Tuning a nanobody against a Pseudomonas DUF3757 protein

An aspartate in a short, acidic, glycine-rich loop stands out on this target, a DUF3757 domain-containing protein from Pseudomonas. The starting nanobody surrounds it with aromatic and arginine side chains, while CDR1 and CDR2 rest on the neighbouring strands. All structures and effects on binding described here come from computation, not measurement.

Target sequence: MQNRLATSLAVLTLALAGQAWAETPVLTATCPRAGDINQHPGSEGYTYDAKGPGGSQWTGENPETGIEYKVAFVSASYKASTQAVICDYEGDGDAGIRLTLKAVQDWKPSQDTDWKDGFCKSGETSRCGFSYSALITTQ

Starting nanobody: DVQLQESGGGLVQAGGSLRLSCAASGSFSDFLGPGWWRQAPGKEREFVARISGAGDTYLADSVKGRFTISIDSAENTLALQMNRLKPEDTAVYYCFARTFRRYWGQGTQVTVSS

Residues are numbered sequentially along each chain, without an antibody numbering scheme, and belong to the nanobody unless marked as the target's. Each candidate is built on, and compared with, the best design so far, called the working design.

1. Gly53Ile changes a CDR2 glycine whose backbone hydrogen-bonds to target Glu90. The substitution is predicted to be beneficial and enters the working design. Ile53 keeps that bond and packs against target Asp88, while Ser52 gains a hydrogen bond to the same glutamate. The branched side chain probably fills space that glycine leaves empty.

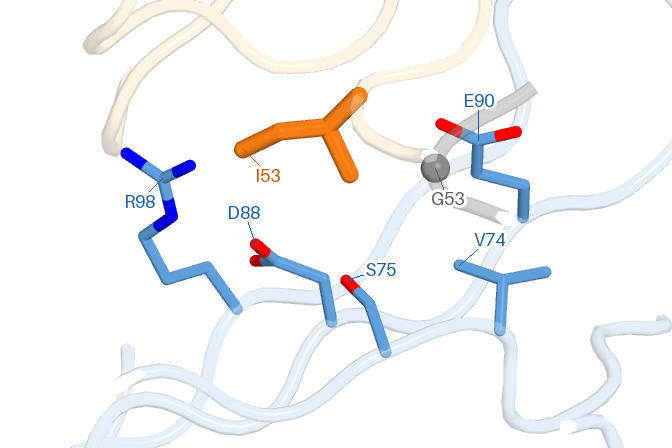
Gly53Ile, with the old residue in gray, the new side chain in orange and target residues, including Asp88 and Glu90, in blue. Dashes in these pictures mark polar contacts in a single prediction; the text goes by what most predictions agree on, which may be fewer bonds.

2. Phe31Glu + Ala54Gln + Arg98Phe alters all three CDRs. Phe31 has no steady contact, Ala54 lies against target Lys121, and Arg98 hydrogen-bonds to target Tyr69 and the Asp94 backbone while resting on Gly96. Predicted affinity falls sharply, and the candidate is dropped. No reliable pose emerges, so the new contacts cannot be read and no single substitution can be blamed.

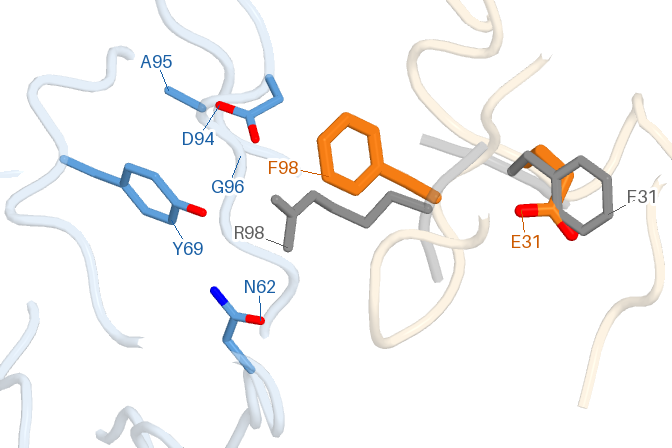
Arg98Phe and Phe31Glu, laid onto the earlier design's pose, with target Tyr69, Asp94 and Gly96.

3. Gly33Leu + Asp56Asn + Arg98Tyr replaces a CDR1 glycine that grazes target Glu90, a CDR2 aspartate salt-bridged to target Lys121, and the same CDR3 arginine. This candidate outperforms in silico and becomes the working design. Leu33 brushes the acidic loop, Asn56 hydrogen-bonds to target Glu90, and Tyr98 packs on target Asn62. Arg50 also reaches the target Gly93 backbone, although Ile53 loses its backbone bond. A neutral amide plausibly suits the acidic surroundings better than aspartate, but the credit belongs to the set.

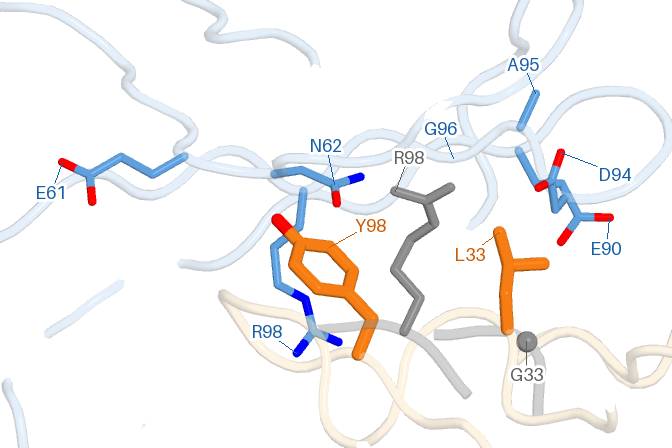
Arg98Tyr and Gly33Leu near target Asn62, Glu90, Asp94 and Gly96.

4. Arg50Ile removes a CDR2 side chain that forms a salt bridge with target Glu90 and hydrogen-bonds to the backbone of target Gly91 and Gly93. Predicted binding is greatly reduced, so Arg50 stays. The complex has no trustworthy pose. Isoleucine probably leaves the loop's oxygens facing a hydrocarbon with no hydrogen bonds to offer.

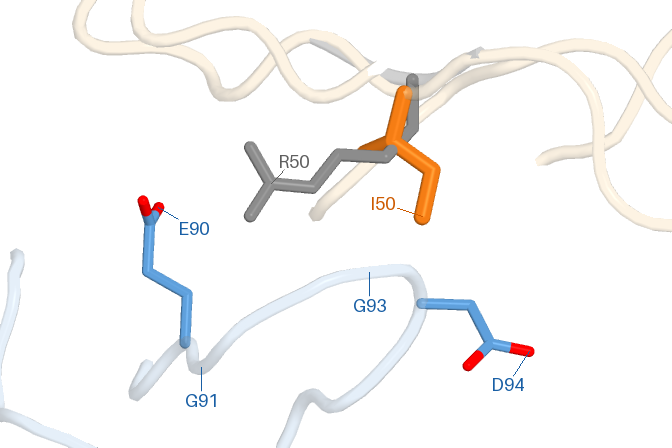
Arg50Ile, laid onto the earlier design's pose, beside target Glu90, Gly91, Gly93 and Asp94.

5. Pro34Ile changes a residue at the end of CDR1 that makes no lasting contact with the target. Predicted affinity rises substantially, and the working design takes on Ile34. The isoleucine makes no steady contact either, but Trp37 now hydrogen-bonds to target Asp94, Phe96 packs on that aspartate, and Phe100 meets target Ile86. The effect appears indirect: replacing proline restores a backbone NH and may let the surrounding structure settle better.

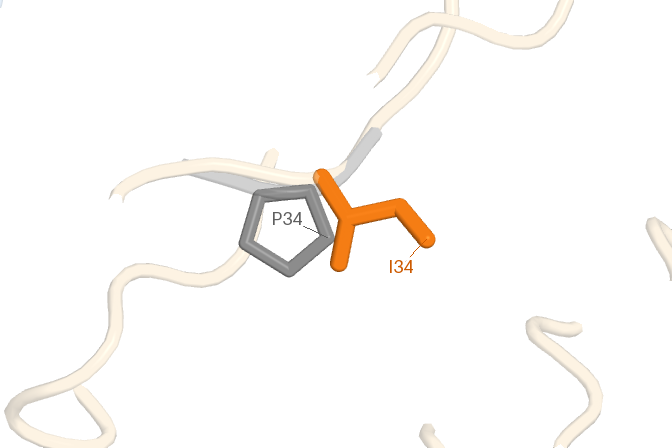
Pro34Ile, with no target residue close enough to be drawn.

6. Ile53Tyr + Phe100Val + Arg101Tyr spans CDR2 and CDR3. Ile53 packs on target Asp88 and Phe119, Phe100 packs on target Ile86 and Arg98, and Arg101 only skims target Glu61 and Pro63. The combination is predicted to be deleterious and is set aside. Tyr53 keeps only the Phe119 contact, while Val100 and Tyr101 hardly reach the target. Lost packing on the strands may outweigh new hydrogen bonds from Ser29 to target Lys79, though the substitutions cannot be separated.

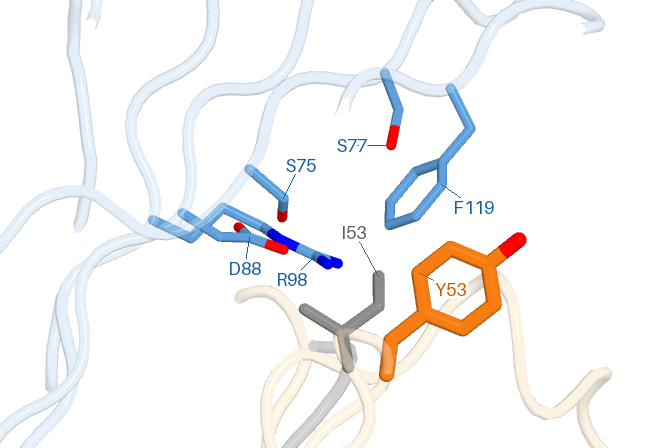
Ile53Tyr near target Ser75, Asp88 and Phe119.

7. Arg50His exchanges the arginine that holds target Glu90 and the loop backbone for a compact, polar ring. Predicted binding is essentially unchanged, and the working design keeps arginine. His50 packs on target Asp94 and Tyr58 picks up a hydrogen bond to target Glu90, while Trp37 loses its hydrogen bond. The salt bridge therefore seems dispensable when a neighbour can serve the glutamate.

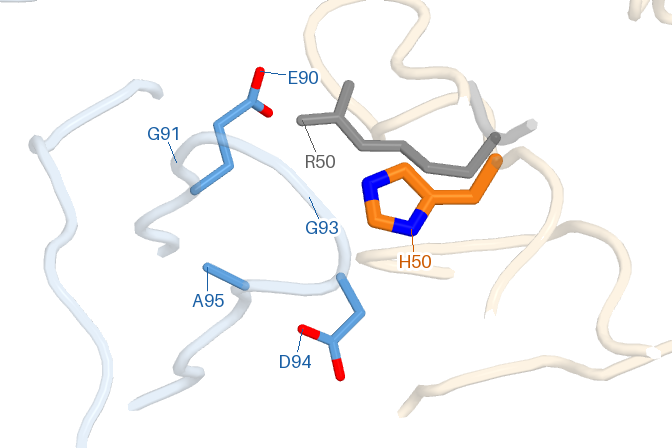
Arg50His beside target Glu90, Gly93 and Asp94.

8. Asp30Ser + Tyr58Asn + Tyr98Arg again involves every CDR. Asp30 forms a salt bridge with target Lys79, Tyr58 lies on target Asp92 and Gly93, and Tyr98 packs on target Asn62 and Gly96 while bonding to the Glu61 backbone. The candidate underperforms in silico and is not kept. Ser30 retains a backbone bond to target Arg98 but loses the salt bridge, Asn58 bonds to the target Gly93 backbone, and the restored arginine pairs with target Glu64. Phe100 also leaves target Ile86. The new polar contacts apparently fail to repay these combined losses.

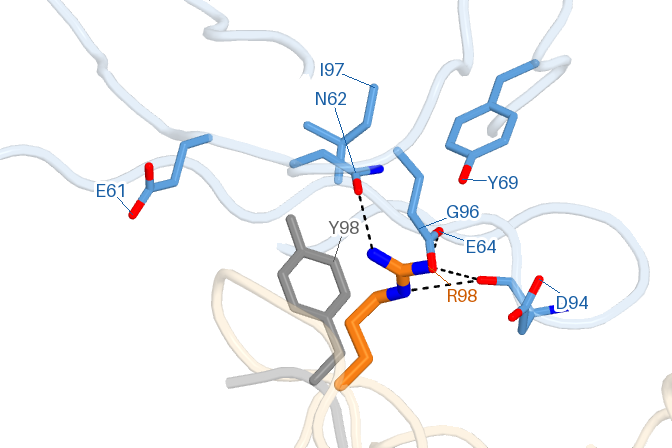
Tyr98Arg among target Asn62, Glu64, Asp94 and Gly96.

9. Arg50Trp puts a bulky ring in place of the arginine bound to target Glu90, Gly91 and Gly93. The substitution is predicted to be strongly deleterious and is discarded. Trp50 bonds to the target Gly93 backbone and packs on Asp94, but Leu33 and Phe96 lose their packing on that aspartate, and Trp37 its hydrogen bond. Unlike histidine, tryptophan brings no replacement partner for target Glu90, and it probably crowds the loop.

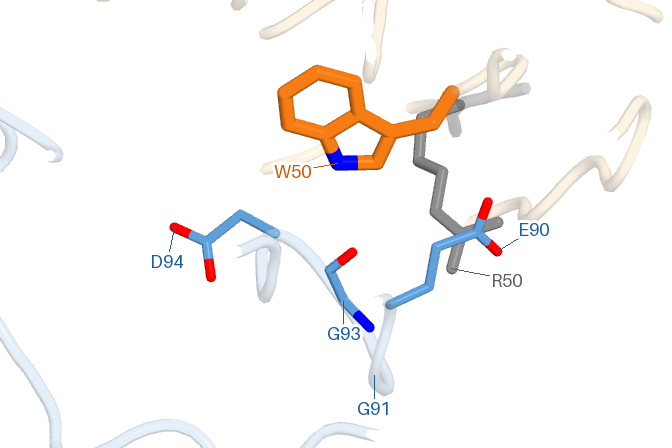
Arg50Trp beside target Glu90, Gly93 and Asp94.

10. Tyr58Lys replaces the CDR2 ring lying on target Asp92 and Gly93. The change is predicted to be neutral, and Tyr58 remains. Lys58 only brushes the loop and forms no salt bridge. The ring's packing seems to matter little, and a positive charge near acids need not find a partner.

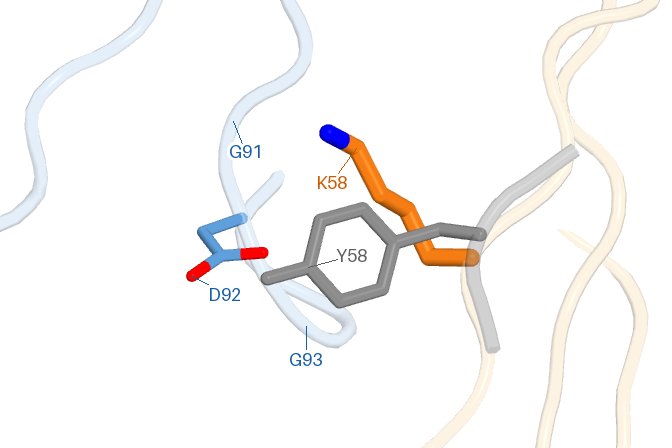
Tyr58Lys near target Gly91, Asp92 and Gly93.

11. Phe96His alters a ring at the base of CDR3 that packs on target Asp94. Predicted affinity holds steady, leaving the working design as it is. His96 makes only faint contact with the aspartate, suggesting that close packing from this position adds little.

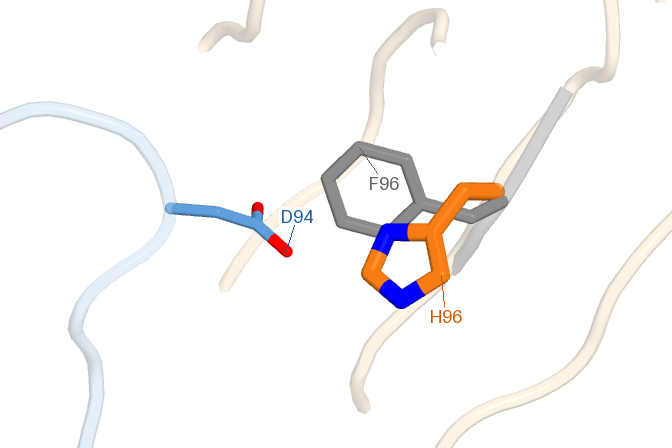
Phe96His next to target Asp94.

12. Tyr98Asn shortens the side chain that covers target Asn62 and Gly96 and bonds to the Glu61 backbone. The candidate performs about equally in silico and is not adopted. Asn98 just grazes target Asn62, while Arg102 trades its bond with that residue for a salt bridge to target Glu64. This may compensate, or the tyrosine may have contributed little to the earlier joint gain.

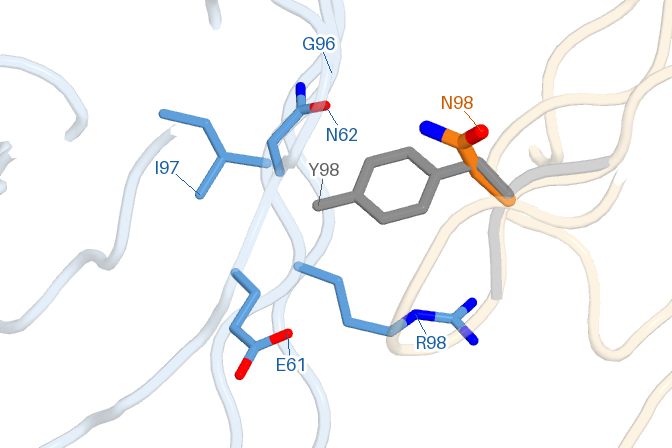
Tyr98Asn near target Glu61, Asn62 and Gly96.

13. Ala54Glu enlarges a CDR2 residue that packs on target Val74 and makes a backbone hydrogen bond with target Lys121. Predicted binding is reduced, so alanine stays. Glu54 gains a salt bridge to that lysine and a hydrogen bond to target Ser75. However, Ile53 loses its packing on target Asp88 and Phe119, and Asp30 parts from target Lys79. The longer side chain probably shifts the nanobody, costing more than it adds.

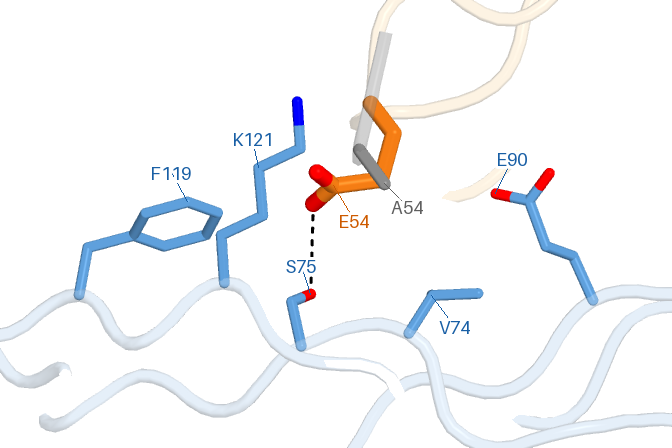
Ala54Glu among target Val74, Ser75 and Lys121.

14. Arg102Lys changes a CDR3 residue that forms a salt bridge with target Asp94, hydrogen-bonds to its backbone and to target Asn62, and packs on target Glu64. Predicted affinity neither rises nor falls appreciably, and arginine is retained. Lys102 gives up the hydrogen bonds but preserves the salt bridge and packing, which suggests that a long, positive side chain is enough.

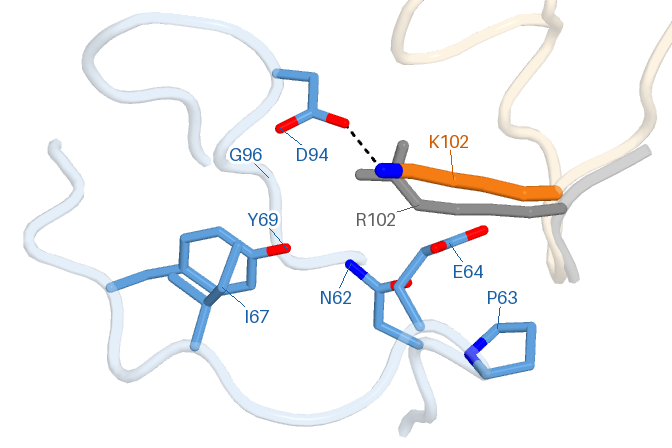
Arg102Lys near target Asn62, Glu64 and Asp94.

15. Ile53Thr + Asn56Glu + Arg102Tyr replaces the isoleucine on target Asp88 and Phe119, the asparagine bonded to target Glu90, and the arginine paired with target Asp94. The candidate underperforms by a wide margin in silico and is dropped. Thr53 keeps only target Phe119, Glu56 lies against target Glu90 without the hydrogen bond, and Tyr102 rests on target Asn62, Pro63 and Glu64. Target Asp94 loses its salt bridge, its Trp37 bond and its Phe96 packing. Adding an acid while removing a base probably clashes with this negative surface, though each substitution's share is unknown.

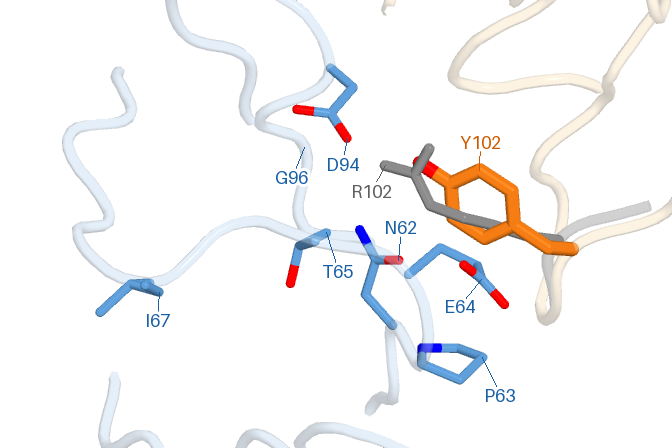
Arg102Tyr near target Asn62, Pro63, Glu64 and Asp94.

16. Phe96Asn swaps the ring against target Asp94 for a small amide. Predicted binding is about the same, and Phe96 stays. Asn96 scarcely reaches the aspartate, while Tyr98 gains packing on target Ile97. As with histidine, the phenylalanine's contact appears replaceable.

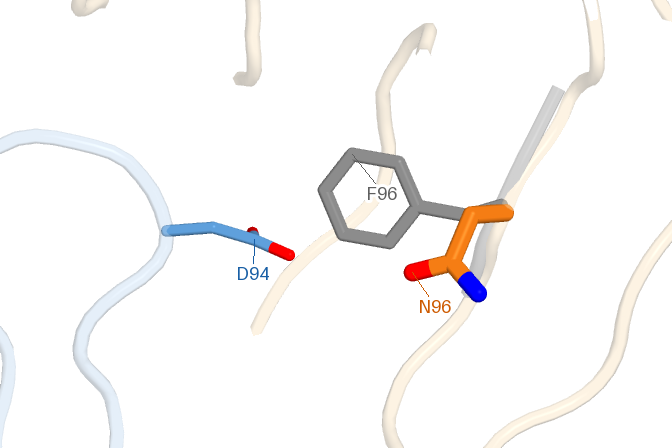
Phe96Asn next to target Asp94.

The best design overall is candidate 5, carrying Gly33Leu + Pro34Ile + Gly53Ile + Asp56Asn + Arg98Tyr. Its modelled interface is confident, and its predicted binding is greatly improved over the start.

Final nanobody: DVQLQESGGGLVQAGGSLRLSCAASGSFSDFLLIGWWRQAPGKEREFVARISIAGNTYLADSVKGRFTISIDSAENTLALQMNRLKPEDTAVYYCFAYTFRRYWGQGTQVTVSS

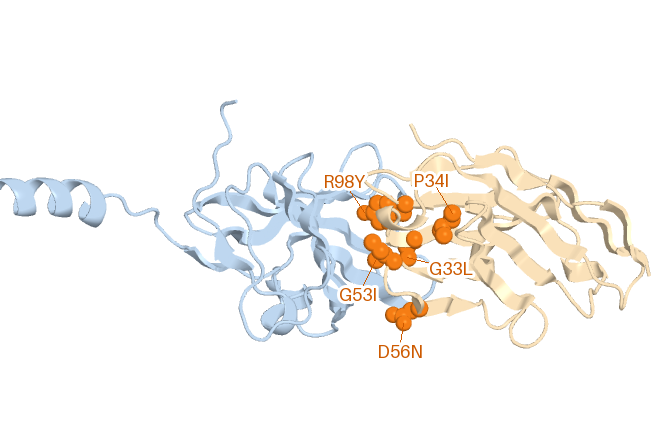
The whole final complex, with the target in pale blue, the nanobody in pale orange and side chains that differ from the start as orange spheres.

The predictions favor a binder that supplies polar partners to the target's acidic loop. Target Glu90 is met by Arg50, Ser52 and Asn56, and target Asp94 by Trp37 and a positive residue at position 102, either arginine or lysine. Position 50 accepts arginine or histidine, whereas isoleucine and tryptophan are best avoided. Behind the interface, isoleucine is strongly favored over proline at position 34.

On the target's strands, the predictions favor hydrophobic Ile53 against Asp88 and Phe119, with a small alanine beside it at position 54. Asp30, Asn56 and Phe100 are worth keeping, although the evidence for each comes from combined substitutions. Positions 58, 96 and 98 tolerate the polar replacements tried singly. Avoid placing an acid against target Glu90, or gaining a salt bridge at the expense of existing contacts.